Side-chain swaps in a minibinder against Clostridium dUTP diphosphatase

The target was dUTP diphosphatase from Clostridium: MLKKDMILKMVEDQVKLDNICWERANLITPPVRNVKLALYVELGELANELNDWKYWKQNKRLNIEKIRGELADCIHFALSNLYLKKNRDWAAIKDLLDSMCGALTHIDYSVFSVLDLLEYCYLSMGVDKYERVLKWLFAIGFLTGMSFDDVVDCYYEKYEINLERQAKNY

The starting minibinder was: MTPREVKKAIKALIKEFGKYGDAETQTDMYDALFNTEDLEDLEALKREFRREAREVKEASAAR

Backbone model:
Amino acid sequence: MLKKDMILKMVEDQVKLDNICWERANLITPPVRNVKLALYVELGELANELNDWKYWKQNKRLNIEKIRGELADCIHFALSNLYLKKNRDWAAIKDLLDSMCGALTHIDYSVFSVLDLLEYCYLSMGVDKYERVLKWLFAIGFLTGMSFDDVVDCYYEKYEINLERQAKNY
Amino acid sequence: MTPREVKKAIKALIKEFGKYGDAETQTDMYDALFNTEDLEDLEALKREFRREAREVKEASAAR
Repeated sequence: MLKKDMILKMVEDQVKLDNICWERANLITPPVRNVKLALYVELGELANELNDWKYWKQNKRLNIEKIRGELADCIHFALSNLYLKKNRDWAAIKDLLDSMCGALTHIDYSVFSVLDLLEYCYLSMGVDKYERVLKWLFAIGFLTGMSFDDVVDCYYEKYEINLERQAKNY
Repeated sequence: MTPREVKKAIKALIKEFGKYGDAETQTDMYDALFNTEDLEDLEALKREFRREAREVKEASAAR
């Protein structure tokens, strides 16, 4: 499966999970403002686990499992914001993902620090370019030692937990 | 210069642009840098971004 097809499937699966969650919350329309806020919050949680920028800390040990969890949460809300901003225009979404995945395959990431990529996430949020946020999140995963497949796997680990909770809680 | 050295120079220019330039353009500049690997294309990008960073700085100084 091509990388762009894997990420497109992630967007489609996120739509399904979001619909279940919003129906259970008795929401008639998508909570666009809340979903955007959630991404800001999760980016902050991810940044808190990426200790290198914290000049005041002596112990900068990384908790890899917590980084994977926070990265997965960021990806979840980045996907939600993407399809909501594009009003589910699947042709436009496919074009954005095609361009994004081409860049991810052939780039020397070592010129970018984790701090750079976090800053680029916040800049991209400010201009509502969520496919760019998603690209920077994958790049953060790569710089912390994850493969493309590792990032997809951590997303689906969290996805399956959330889906199981919805099925059990009716 | 190596592609890596040119990329680092471009990254510095984009930061300089951001001191006086707009956020949307700065975001586009980072995206273009991320997407570019060919040395000839990187050198062209460096020239363009150097000019743009100079222009916004000069406009700011004239105020």

All structures and effects on binding described here came from computation rather than experiment.

The first candidate swapped binder Lys7 to Leu and Asp31 to Trp. Lys7, in the first helix, rested against target Val111, while Asp31, in the second, formed salt bridges with target Arg132 and Lys135. The pair was predicted to be strongly deleterious. No reliable binding arrangement emerged, perhaps because a bulky, neutral indole could not replace an acid between two positive charges.

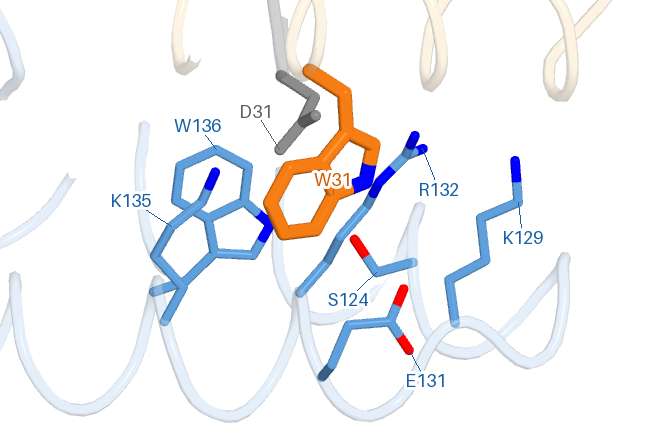
Asp31 to Trp overlaid on the earlier pose near target Arg132 and Lys135, with the old side chain gray, the new one orange and target residues blue. Dashes in these pictures mark polar contacts in a single prediction; the discussion ignores those that don't recur across predictions.

Another candidate changed Lys11 to Arg and Asp28 to Glu. In the first helix, Lys11 paired with target Asp116 and hydrogen-bonded to the backbone of Val111; in the second, Asp28 bridged target Lys129 and Arg132. These swaps were expected to hurt badly. The binder could not be placed confidently although both charges were kept, suggesting that length or shape mattered at one or both sites.

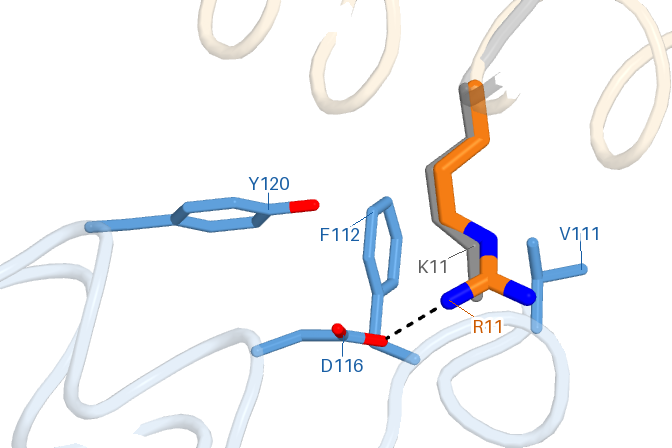
Lys11 to Arg beside target Val111 and Asp116.

Glu24 to Asp came with Asp31 to Ser, both in the second helix. Glu24 had touched target Val127 and paired with Lys129, and Asp31 had engaged target Arg132 and Lys135. The prediction was deleterious. Asp24 kept its salt bridge but left Val127, as did binder Thr27, while Ser31 lay against Arg132 and hydrogen-bonded to Lys135. Lost packing and charge pairing may have outweighed the contacts gained nearby.

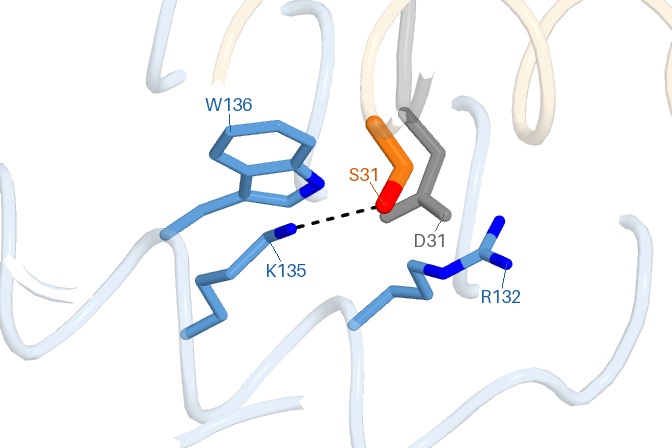
Asp31 to Ser beside target Arg132, Lys135 and Trp136.

In the first helix, Lys11 to Phe was combined with Lys15 to Asn. Lys11 held target Val111 and Asp116, whereas Lys15 had no steady partner. A large deleterious effect was predicted. The modelled complex was uncertain, plausibly because a phenyl ring offers neither lysine's charge nor its hydrogen bond.

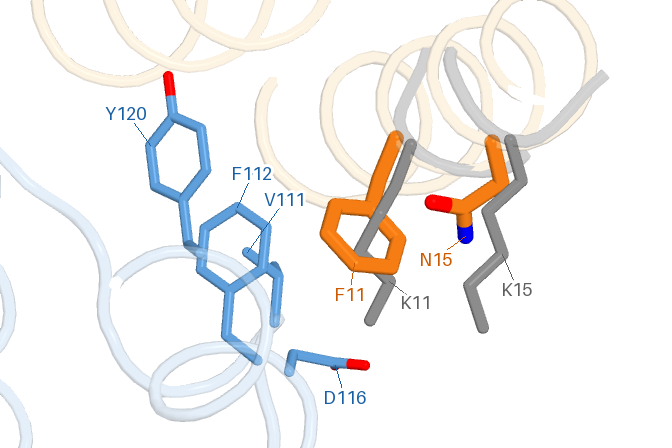
Lys11 to Phe and Lys15 to Asn, with target Val111, Phe112 and Asp116.

Next came Glu24 to Lys and Asn35 to Lys. Glu24 paired with target Lys129, and Asn35, farther along the second helix, hydrogen-bonded to target Lys135. This candidate was expected to hurt greatly. Lys24 faced the like charge of Lys129, Lys35 bonded to target Ser99 instead, and binder Phe34 lost some packing. Added positive charge probably suited this basic surface poorly.

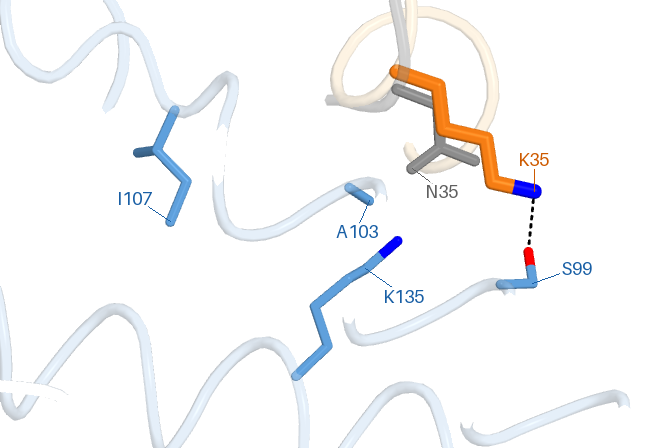
Asn35 to Lys near target Ser99 and Lys135.

Asp28 to Asn was paired with Leu33 to Phe. Asp28 bridged target Lys129 and Arg132, and Leu33, on the same helix, leaned on target Phe112. Together they were predicted to be highly deleterious. Phe33 still met Phe112, but Asn28 made only a hydrogen bond to Arg132. The missing salt bridges offered a likely explanation, though the larger ring may also have contributed.

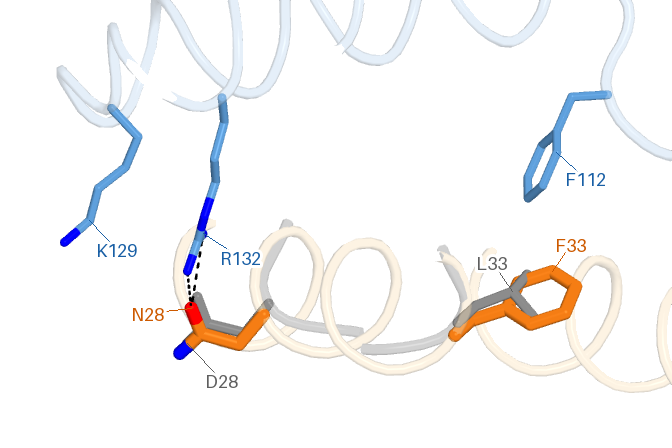
Asp28 to Asn and Leu33 to Phe, with target Phe112, Lys129 and Arg132.

Lys11 to Glu and Asn35 to Arg replaced the partners of target Asp116 and Lys135, respectively. The combination was expected to hurt severely. It yielded no dependable pose, possibly because each swap brought a like charge toward the former partner.

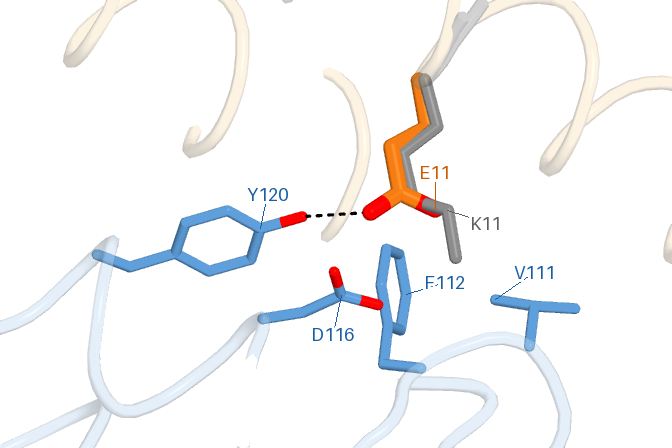
Lys11 to Glu beside target Val111 and Asp116.

The following candidate carried Thr27 to Asp and Asp31 to Ser. Thr27 touched target Val127, and Asp31, a helical turn away, paired with target Arg132 and Lys135. This was predicted to be strongly beneficial, and it replaced the starting design as the running best. Asp27 nestled against target Leu123 and Val127, hydrogen-bonded to Ser124 and formed a salt bridge with Arg132. Ser31 hydrogen-bonded to Lys135, and binder Gln26 gained contact with Leu123. The acid seemed better placed at position 27, although neither swap was tested alone.

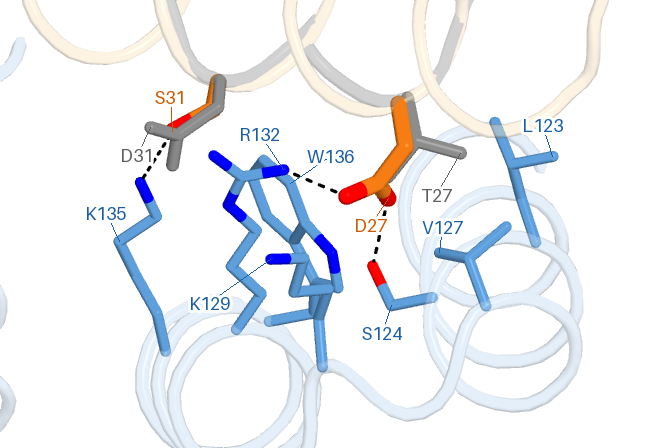
Thr27 to Asp and Asp31 to Ser, with target Ser124, Arg132 and Lys135.

On that new background came Glu24 to Gln and Leu33 to Met. Glu24 now only grazed target Val127 and Lys129, while Leu33 still met target Phe112. The swaps were expected to hurt substantially. No trustworthy pose remained to explain why; the lost negative charge or methionine's flexibility might have been responsible.

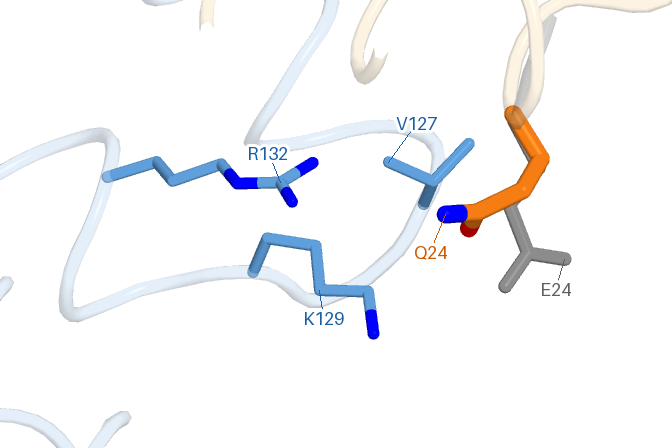
Glu24 to Gln overlaid on the earlier pose near target Val127 and Lys129.

Ala23 to Asp accompanied Asp28 to Asn in the second helix. Ala23 brushed target Leu123 and Val127, and Asp28 paired with target Arg132. The predicted effect was very deleterious. The binder's placement became uncertain, perhaps because a charge had been taken from a salt bridge and set beside nonpolar side chains.

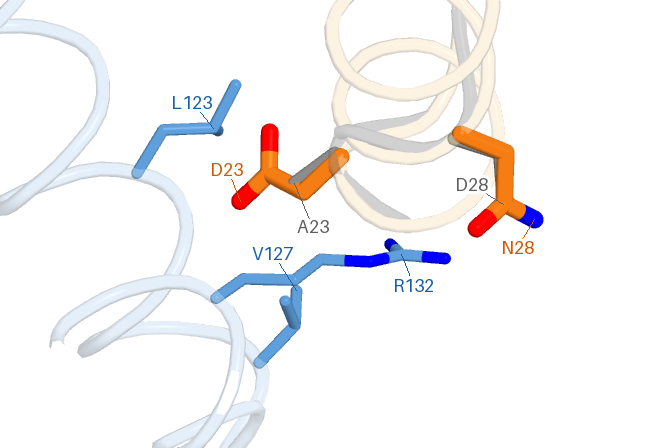
Ala23 to Asp and Asp28 to Asn overlaid on the earlier pose, with target Leu123, Val127 and Arg132.

Lys8 to Phe and Lys11 to Trp put aromatic rings on the first helix. Lys8 had scarcely reached target Val111, whereas Lys11 bonded to its backbone and to target Asp116. This candidate was expected to hurt considerably. Phe8 settled against Val111, but Trp11 exchanged both lysine interactions for a hydrogen bond to target Tyr120, probably a poor trade.

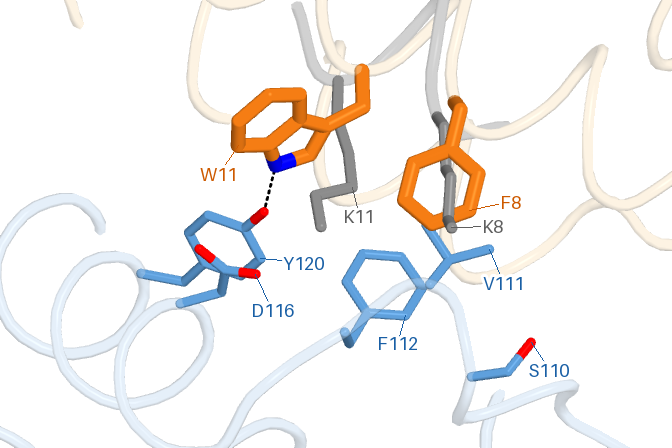
Lys8 to Phe and Lys11 to Trp, with target Val111, Asp116 and Tyr120.

Asp27 to Met was tried with Phe34 to Val. Asp27 bonded to target Ser124 and Arg132, while Phe34, in the second helix, filled a target pocket that included Leu104, Ile107, Tyr109, Phe112, Trp136 and Ala139. The pair was predicted to be severely deleterious. No convincing complex formed in the model. Methionine presumably could not replace the acid's polar bonds, and valine may have been too small for the pocket.

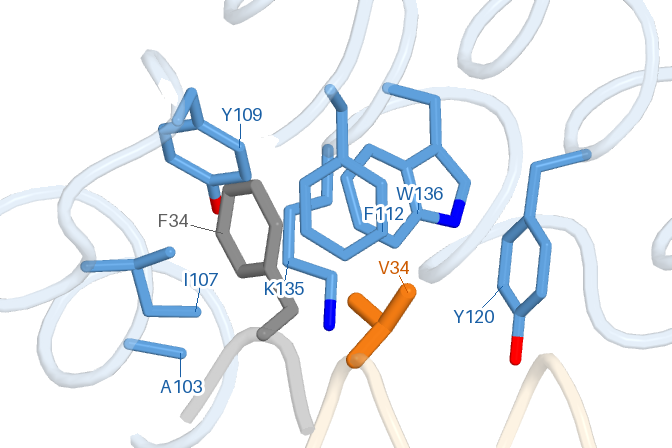
Phe34 to Val among target Ile107, Tyr109, Phe112 and Trp136.

Phe34 to Leu altered the same pocket residue, alongside Glu37 to Lys in the adjoining loop. Glu37 had touched target His106 and Ile107 and hydrogen-bonded to the backbone of Asp108. These changes were expected to hurt greatly. The pose was unresolved, but leucine may have underfilled the pocket, and a lysine side chain cannot accept a hydrogen bond as glutamate does.

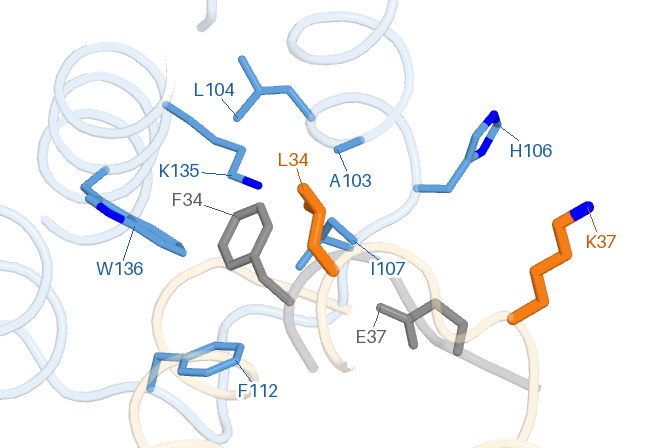
Phe34 to Leu and Glu37 to Lys overlaid on the earlier pose, with target His106, Ile107 and Trp136.

Lys8 to Leu was joined by Asn35 to Asp. Lys8 lightly touched target Val111, and Asn35 hydrogen-bonded to target Lys135. The candidate was predicted to be beneficial, and both swaps entered the running best. Leu8 packed against Val111, while Asp35 touched target Ala103 and formed a salt bridge with Lys135. Either gain, or both, may have outweighed binder Arg4 losing its hold on target Ser110.

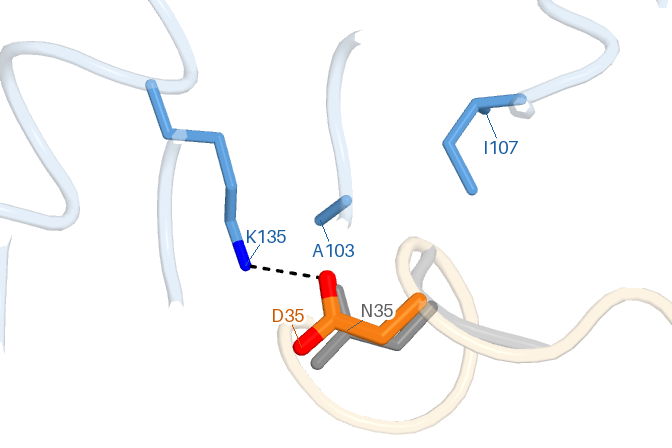
Asn35 to Asp beside target Ala103 and Lys135.

From there, Ala23 to Val was combined with Phe34 to Met. Ala23 skimmed target Leu123 and Val127, and Phe34 occupied its largely nonpolar pocket. The change was expected to hurt. Val23 made fuller contact with both neighbours, but Met34 did not reach target Leu104 or Ala139, suggesting that a flexible chain filled the space less well than a ring.

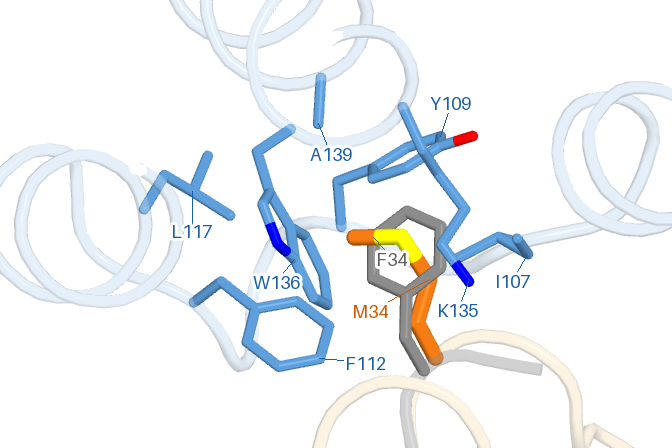
Phe34 to Met among target Ile107, Tyr109, Trp136 and Ala139.

Phe34 to Met was also tried with Asp35 to Gln, replacing the pocket's ring and the acid paired with target Lys135. This was predicted to be deleterious. Met34 lacked the ring's contacts with target Leu104, Tyr109 and Ala139, and Gln35 still touched target Ala103 but made no salt bridge. Both losses could have contributed.

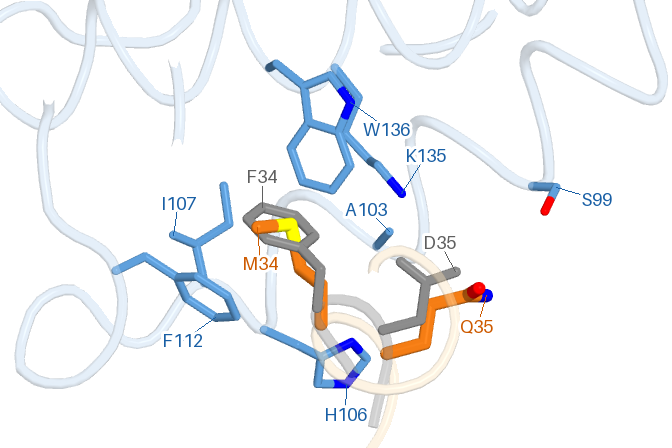
Phe34 to Met and Asp35 to Gln, with target Ala103, Phe112 and Lys135.

The best design overall, predicted to be far better than the start, carried Lys8 to Leu, Thr27 to Asp, Asp31 to Ser and Asn35 to Asp: MTPREVKLAIKALIKEFGKYGDAETQDDMYSALFDTEDLEDLEALKREFRREAREVKEASAAR

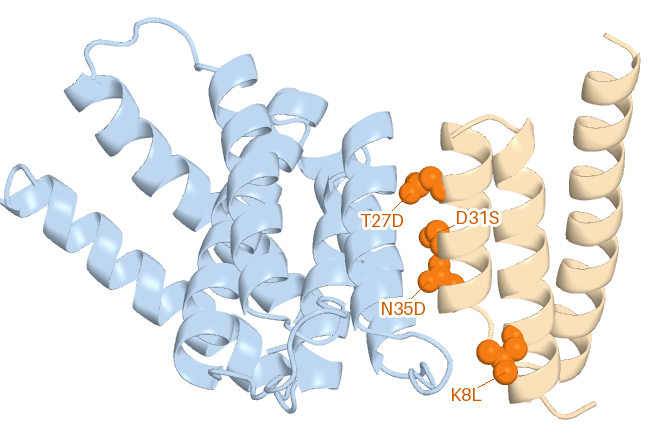
The final complex, with the target pale blue, the binder pale orange and side chains that differ from the start as orange spheres.

Because every swap came in a pair, preferences at single positions remained inferences. The predictions favored a binder with Phe34 in the target's nonpolar pocket, supported by Leu33 on target Phe112 and the unvaried Tyr30 on target Tyr120 and Leu123. They favored short acids at binder positions 27, 28 and 35 facing target Arg132 and Lys135, with a small polar serine at 31 when Asp27 was present, and with Glu24 and Glu37 retained. On the first helix, they favored Lys11 for target Asp116 and the Val111 backbone, and leucine at 8 against Val111. The changes to avoid were those seen in poorer candidates: replacing Lys11, putting an aliphatic side chain at 34, neutralizing Asp28, or placing positive charge at binder positions 24, 35 or 37.